Client: The target is the copper resistance protein CopZ: MRRVAATALLAAGALALAGCGTGSDSGSGSGSGDSGADLSVSGAYMPQPVSDSMAAGFLTVTNDGDEAAELTSITSQIGQVTLHETVDSAMREMTDAEVPAHGRLVFESGANHLMFEKLKRKPKQGETVEIELHFAGTDPVTVEMPVKPATYRPASGH

The starting minibinder is: DEEFDTENFKIQYYEFKRLYKGDEEAEEKFLREFGEFLRRERLSEPEGRELRRLYRRFLREFRRR

Predicted structure:
């Protein structure tokens, strides 16, 4: 991880691409146009729902890049997806879904969650649900969510 | 002593109530489905005990309306 290549993209002059690297403080735009955010998803899963019309989902988005990213939507072929948070035991749709630079946006049981609605089919344990996370100004990320037992709890480790 | 998580059932019930506010028939349907799940699934004793306690809580909340 000491490859801090992301931080090294501030390496001045030497990366003077096109030989005019003066003042160009970021390898911005061209071959490094995607250097702002570096998004990945881990820990995705869906507890098997009780009802046939809605389900919850959980995942973590990690940003190893130098710029924050805004998660604007999630799409799925099985239904509509919204982002929800739990505040003082009340659940509401999130108004801000930022993934901080060098940070994370976490959807975990008891806190933030994905809410699948108007399901076209009831997810069953052992199946996989594909979702696509859309971010402002960058490529979407495709994730497969395994459907787990209704009371599944991820290992407490990492 | 297996780790299990019942929070998903709270999410489903309370999100259901929020999305279908005022629709008693939809809420009752969810509660029937939850009860059927508990009857049908072979849950470990600690898991089953916690889920049945949660189910009774939801029923009380529904009936107090």
């Amino acid at each position: 991880m000491r490859r801090v290549a992301a931080t090294a993209l501030l390496a001045a002059g030497a990366l003077a691409l096109a030989g005019c690297g003066t003042g160009s403080d970021s390898g911005s735009g061209s071959g490094s146009g995607d250097s702002g955010a570096d998004l990945s998803v881990s820990g995705a899963y869906m507890p098997q729902p009780v009802s046939d019309s809605m389900a919850a989902g959980f995942l973590t988005v990690t940003n190893d890049g130098d710029e924050a990213a805004e998660l604007t939507s999630i799409t799925s072929q099985i239904g509509q997806v919204t982002l929800h948070e739990t505040v003082d035991s009340a659940m509401r749709e999130m108004t801000d879904a930022e993934v901080p630079a060098h940070g994370r946006l976490v959807f975990e049981s008891g806190a933030n969650h994905l809410m699948f609605e108007k399901l076209k089919r009831k997810p069953k344990q052992g199946e996989t649900v594909e979702i696509e996370l859309h971010f402002a100004g960058t490529d979407p990320v495709t994730v497969e969510m395994p459907v787990k037992p209704a009371t599944y709890r991820p290992a407490s480790g990492h | 002593d297996e780790e299990f998580d019942t929070e998903n059932f709270k999410i489903q019930y309370y999100e259901f109530k929020r999305l279908y506010k005022g629709d008693e028939e939809a809420e009752e349907k969810f509660l029937r489905e939850f009860g059927e799940f508990l009857r049908r699934e072979r849950l470990s004793e600690p898991e089953g005990r916690e889920l049945r306690r949660l189910y009774r809580r939801f029923l009380r909340e529904f009936r107090r309306r």

Consultant: All structures and binding effects here are inferred by computation rather than observed.

Client: How does a binder with D to N at position 5 and L to F at 51 rank against the start?

Consultant: Far below it, as predicted. Loop residue 5 keeps its hydrogen bond to target S109 but loses its backbone pairing with T151, which F51 still touches. Neither substitution is isolated.

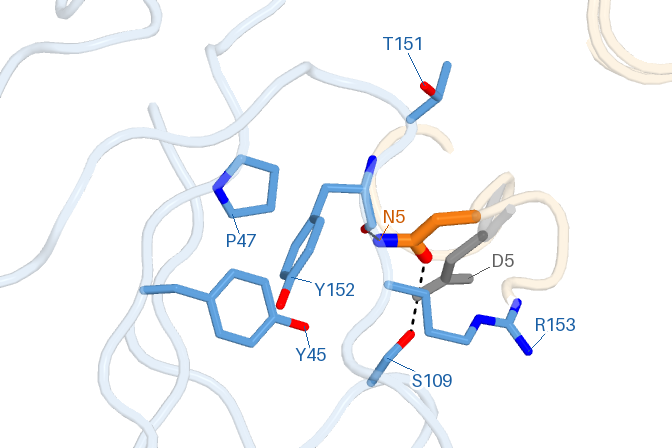
D to N at position 5 near target S109, T151 and Y152, with the old side chain gray, the new one orange and the target blue. Each close-up shows one of several predicted models, with close polar atoms joined by dashes; the text follows the consensus of the predictions, so the two can differ.

Client: Do F to T at position 4, E to L at 15, F to V at 37 and E to Q at 47 destabilize association?

Consultant: Yes, greatly, in the model. Leucine cannot make the hydrogen bonds from E15, in the first helix, to target H84 and H113. V37 and Q47 also lose their hold on target A150 and T151, respectively.

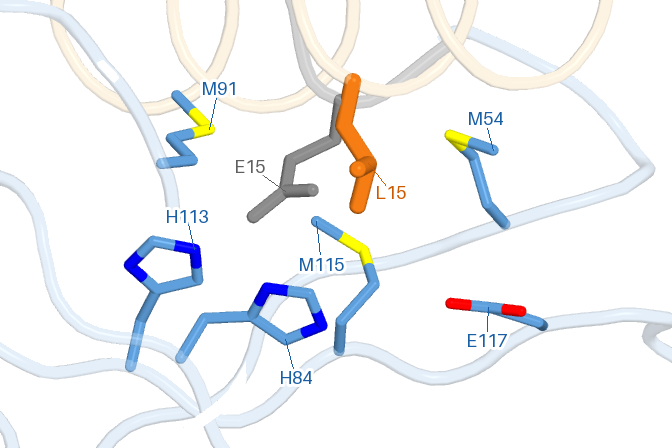
E to L at position 15, beside target H84, H113 and M115.

Client: Does E to D at position 7 weaken or strengthen binding?

Consultant: Neither; predicted binding is steady. The shorter acid leaves target S109 but still rests against G110, which apparently suffices.

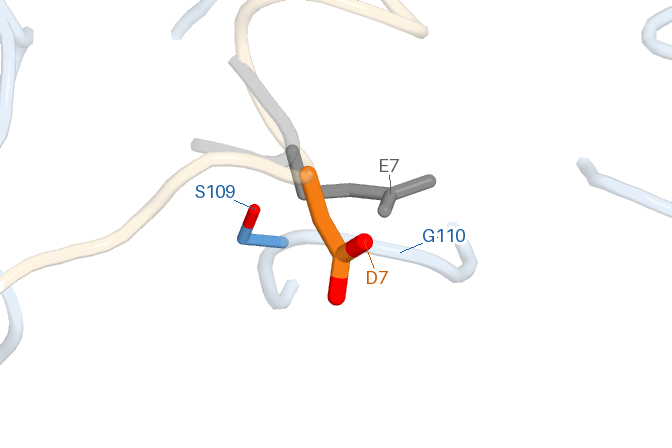
E to D at position 7, beside target S109 and G110.

Client: Is binding better after D to S at position 5?

Consultant: Better, yes, by prediction, making this the current lead. Serine gives up the bond to target S109 but keeps the backbone pairing with T151. Binder E3 gains a backbone bond and salt bridge to target R153, so a small, neutral residue may help the loop settle.

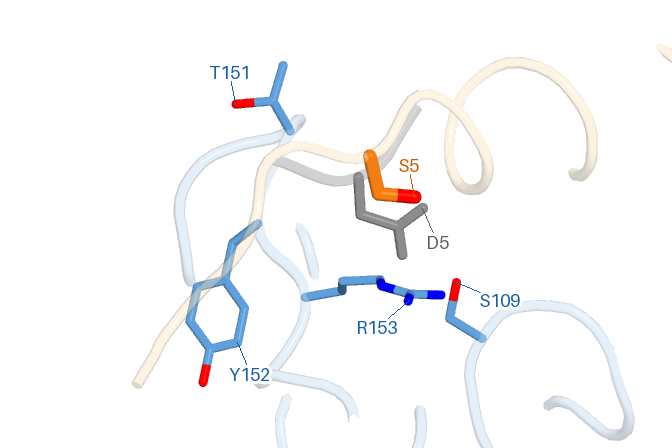
D to S at position 5, near target S109, T151 and R153.

Client: Do E to L at positions 2 and 7, F to I at 16 and L to H at 51 strengthen or weaken the complex?

Consultant: They are predicted to do neither. L7 reaches target F58 and I16 still touches M54, while binder E3 loses its bonds to target R153. Gains and losses may cancel.

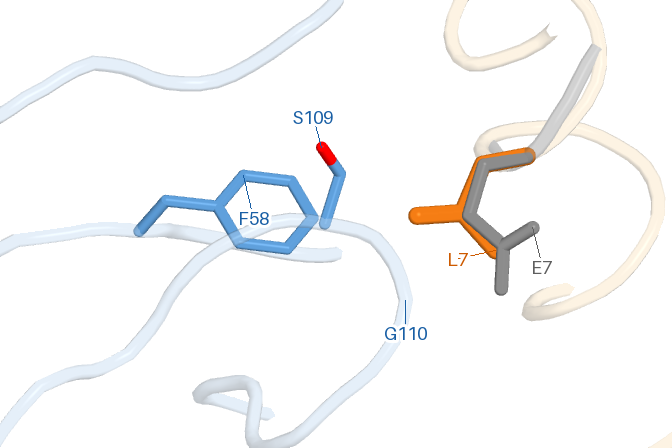
E to L at position 7, near target F58, S109 and G110.

Client: Where do F to T at position 4 and N to Y at 8 rank against the current lead?

Consultant: Far below it in predicted binding. Binder N8 hydrogen-bonds to the backbone of target Q48 and A150. Tyrosine bonds to P47 instead and reaches A56 and F58, perhaps too bulky a fit, though position 4 also loses target T151.

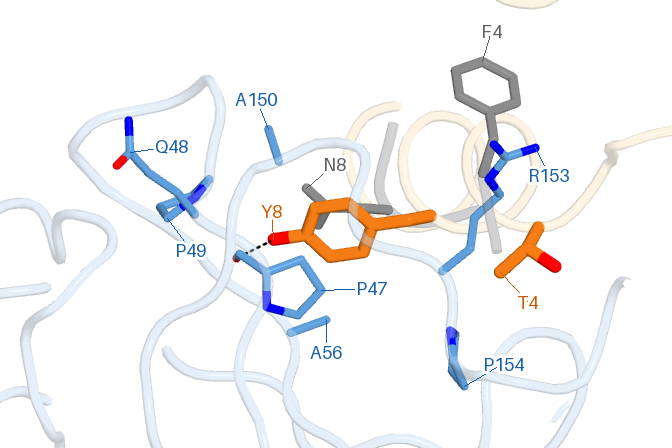
N to Y at position 8 and F to T at 4, near target P47, A150 and R153.

Client: Is association less stable with F to Y at position 4, E to V at 7, Y to I at 20 and E to A at 33?

Consultant: Yes, much less, as modelled. Y4 moves from target T151 toward P154, V7 only grazes S109 and G110, and binder E3 releases target R153. Any of these could contribute.

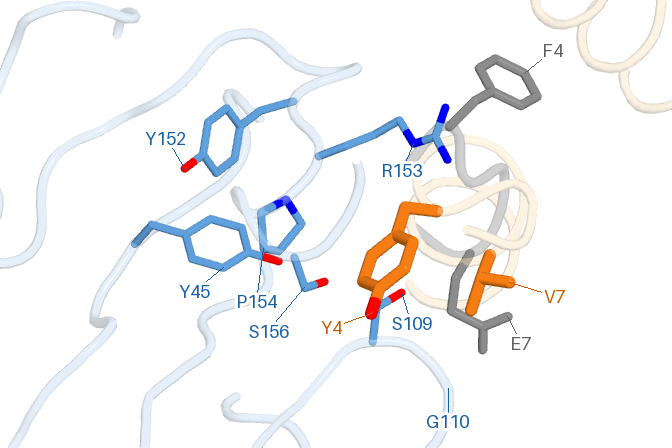
F to Y at position 4 and E to V at 7 near target S109 and R153, with the old binder laid onto the new pose.

Client: Does E to P at position 2 weaken or strengthen binding?

Consultant: The prediction holds steady. Position 2 trades contact with target Y152 for a backbone bond to R153, possibly offsetting the bonds binder E3 loses there.

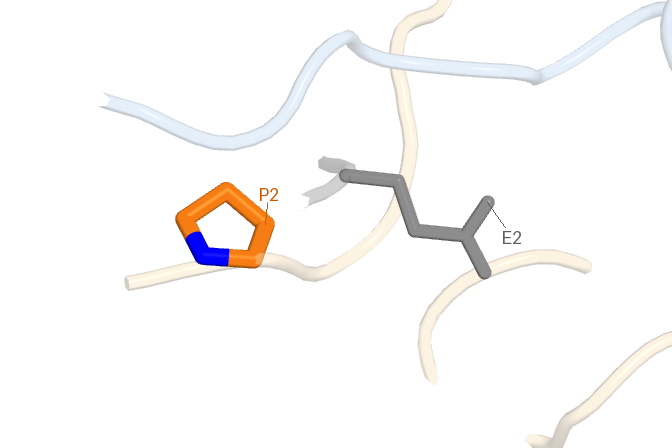
E to P at position 2, with the old binder laid onto the new pose and no target residue close enough to draw.

Client: Is binding better after E to W at position 3?

Consultant: No, it is predicted to be worse. Tryptophan keeps the backbone bond to target R153 but loses the salt bridge and a bond to S156. Its bulk may suit this loop poorly.

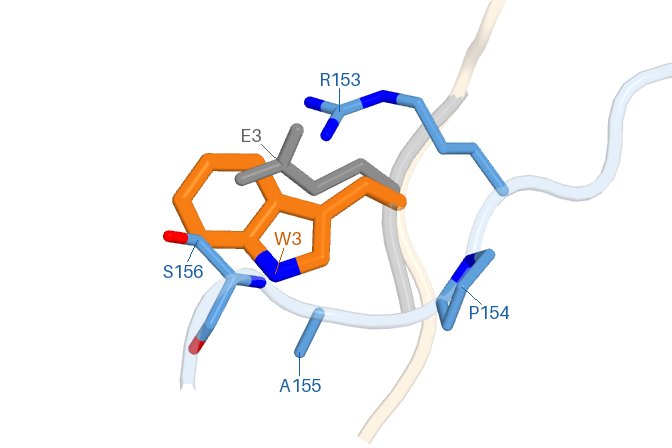
E to W at position 3, beside target R153, A155 and S156.

Client: Do Q to E at position 12 and F to T at 16 strengthen or weaken the complex?

Consultant: They strengthen the modelled complex, giving a new current lead. E12 keeps glutamine's bonds to the backbone of target V50 and S51, where a carboxylate may accept hydrogen bonds better. T16 only skims target M54, and binder R18 gains a salt bridge to target E117. The credit cannot be divided.

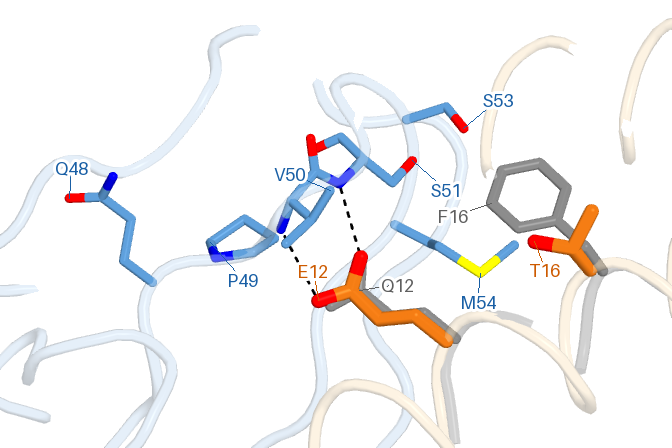
Q to E at position 12 and F to T at 16, near target V50, S51 and M54.

Client: How does the variant with E to K at position 3 rank?

Consultant: Level with the current lead, by prediction. The backbone bond to target R153 survives while the salt bridge gives way to like charges, suggesting that bridge is dispensable.

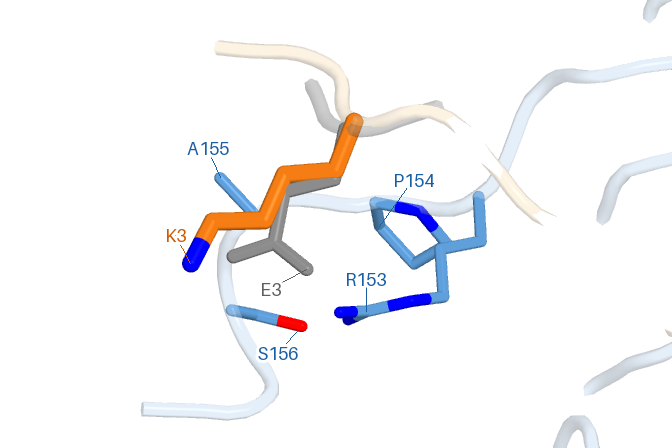
E to K at position 3, beside target R153 and A155.

Client: Do S to D at position 5, E to G at 7, N to L at 8 and T to F at 16 destabilize association?

Consultant: Yes, a large loss is predicted. L8 adds contact with target F58, but binder positions 1, 3 and 5 lose their backbone pairing with the target. Two substitutions also reverse earlier ones, so the cause is unresolved.

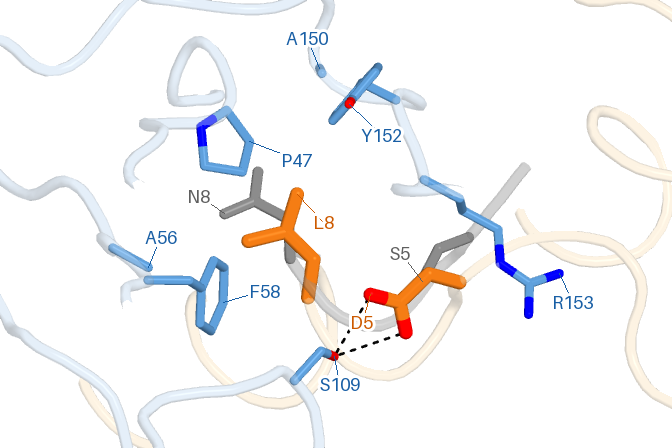
N to L at position 8 and S to D at 5, near target P47, F58 and S109.

Client: Do E to P at position 2, K to R at 17, E to Q at 33 and F to Y at 37 weaken or strengthen binding?

Consultant: They strengthen predicted binding, and this variant becomes the current lead. In the second helix, Q33 replaces a like-charge encounter with target D52 by a hydrogen bond, a plausible but unisolated benefit. Y37 stays against target V50 and A150, P2 bonds to R153, and R17 makes no lasting contact.

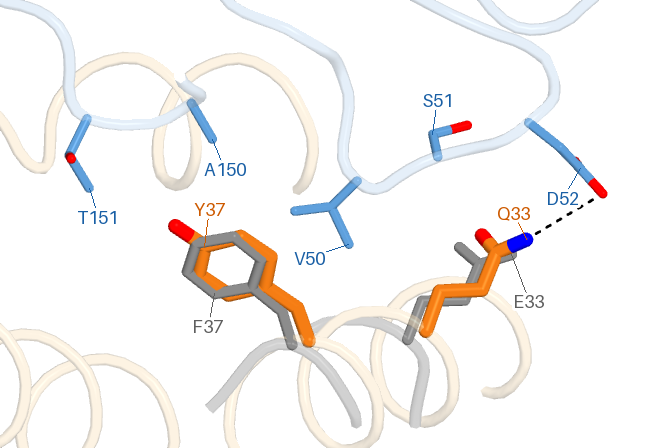
E to Q at position 33 and F to Y at 37, near target V50, D52 and A150.

Client: Is binding better after E to K at position 7?

Consultant: No, the model makes it worse. Lysine loses target G110, and binder S5 loses its backbone pairing with target T151. Positive charge here may unsettle the neighboring loop.

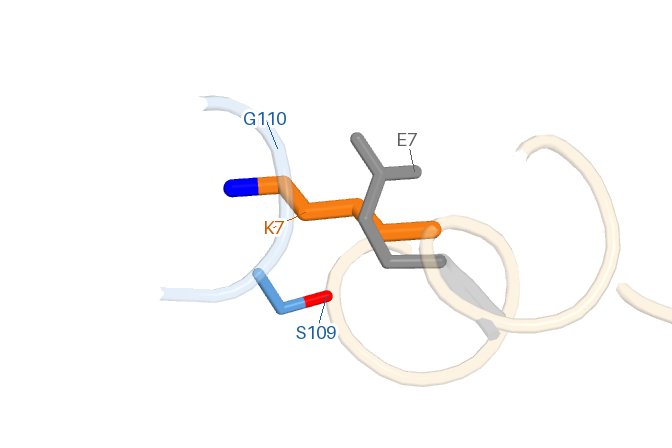
E to K at position 7, beside target S109 and G110.

Client: Does S to P at position 5 strengthen or weaken the complex?

Consultant: It is expected to weaken it. The pairing with target T151 disappears, plausibly because proline has no backbone NH and restricts the loop's shape.

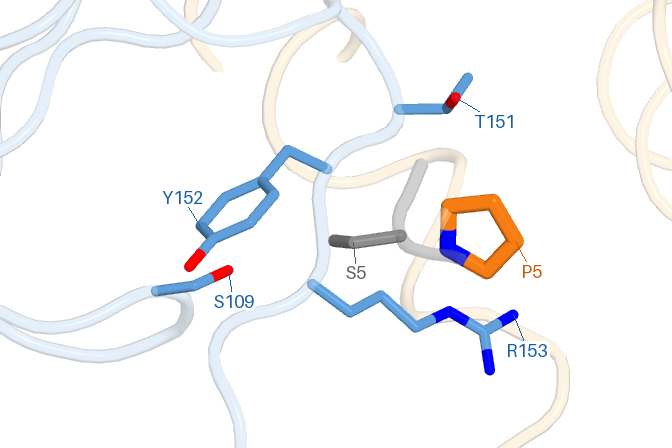
S to P at position 5, near target T151 and R153.

Client: Where does E to Y at position 12 rank?

Consultant: Below the current lead in predicted binding. The ring touches target P49, V50 and A55 but forfeits the bonds to the V50 and S51 backbone, which packing apparently cannot replace.

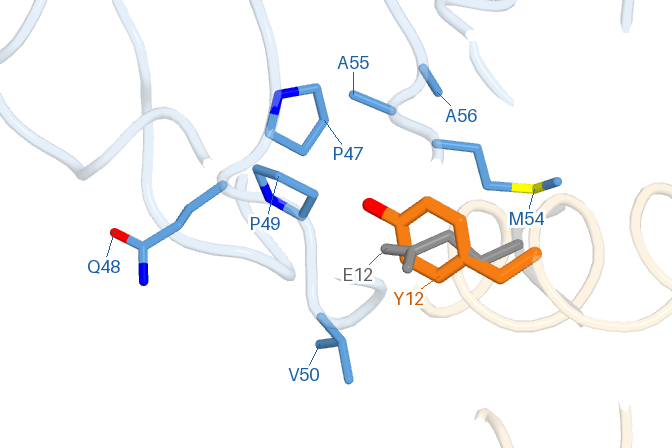
E to Y at position 12, near target P49, V50 and A55.

Client: Is association less stable with S to D at position 5, K to R at 10, E to R at 12 and R to L at 18?

Consultant: Yes, far less by prediction, and the pose is too uncertain to read contacts. The replaced S5, E12 and R18 bond to target T151, V50 and H84, respectively, so several anchors are at risk together.

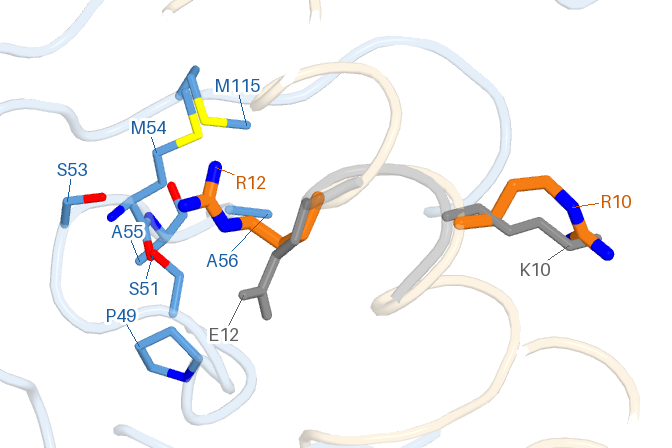
E to R at position 12 and K to R at 10 near target P49, S51 and M54, with the variant laid onto the earlier pose.

Client: Do E to Y at position 3, E to Q at 7, N to F at 8 and K to P at 29 weaken or strengthen binding?

Consultant: They sharply weaken predicted binding. F8 still touches target P47, but position 29 loses its salt bridge to target D52, and proline may also distort the second helix.

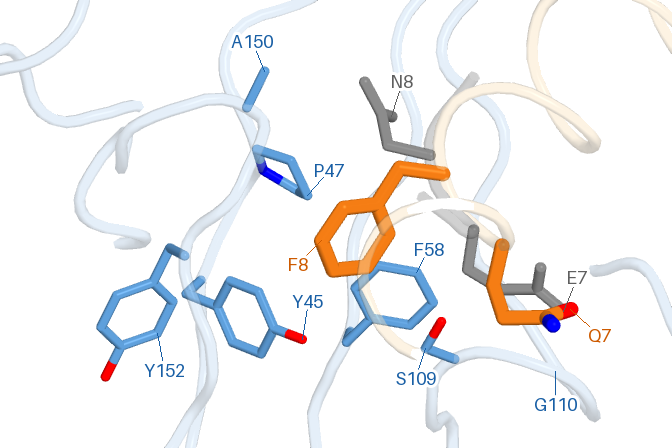
N to F at position 8 and E to Q at 7, near target P47, S109 and A150.

Client: Is binding better after D to I at position 1, N to D at 8, I to L at 11 and F to W at 34?

Consultant: No, it is predicted to be far worse, with no reliable placement on the target. In the current lead, I11 nestles among target A56, F58, M91 and H113. Reshaping it might matter, but contacts cannot settle that.

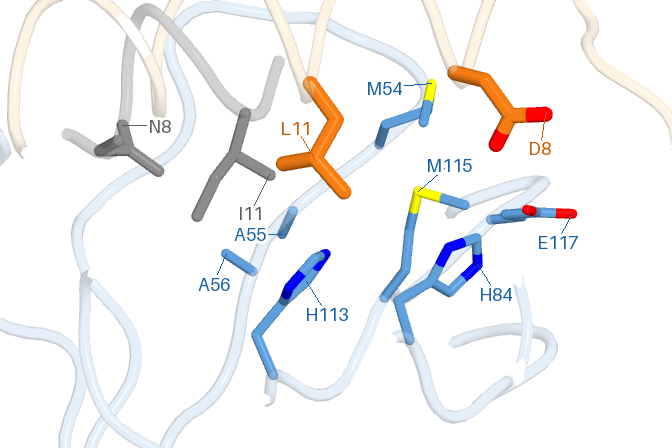
I to L at position 11 and N to D at 8, near target A56, H84 and H113.

Client: Which design comes out best overall?

Consultant: The one carrying P2, S5, E12, T16, R17, Q33 and Y37, predicted to bind far better than the start: DPEFSTENFKIEYYETRRLYKGDEEAEEKFLRQFGEYLRRERLSEPEGRELRRLYRRFLREFRRR

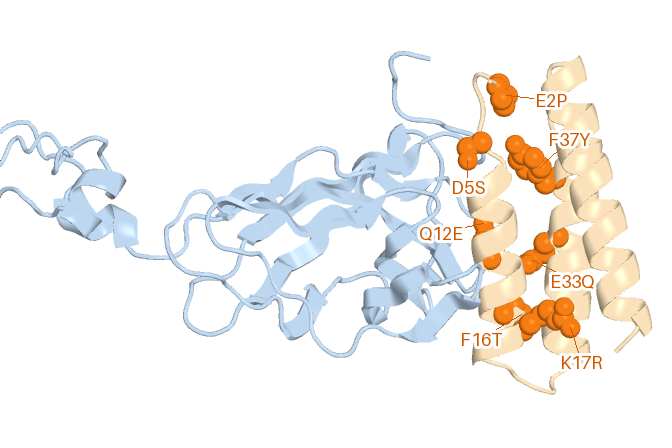
The final complex, with the target pale blue, the binder pale orange and side chains differing from the start as orange spheres.

Client: What does this target want from a binder?

Consultant: The predictions favor a first helix combining nonpolar packing with polar anchors: F9 against target V50 and A150, I11 against A56 and F58, E12 bonding to the V50 and S51 backbone, and E15 bonding to H84 and H113. They favor serine at binder position 5, pairing with target T151. From the second helix, they favor K29 and a neutral Q33 facing target D52, with an aromatic residue at 37. Much of this rests on contacts and combined substitutions.

Binder positions 2 and 16 appear tolerant. The predictions argue against tryptophan at 3, proline at 5, lysine at 7 and tyrosine at 12. Keeping N8 also looks prudent, since every variant replacing it is predicted to bind far worse, though always alongside other substitutions.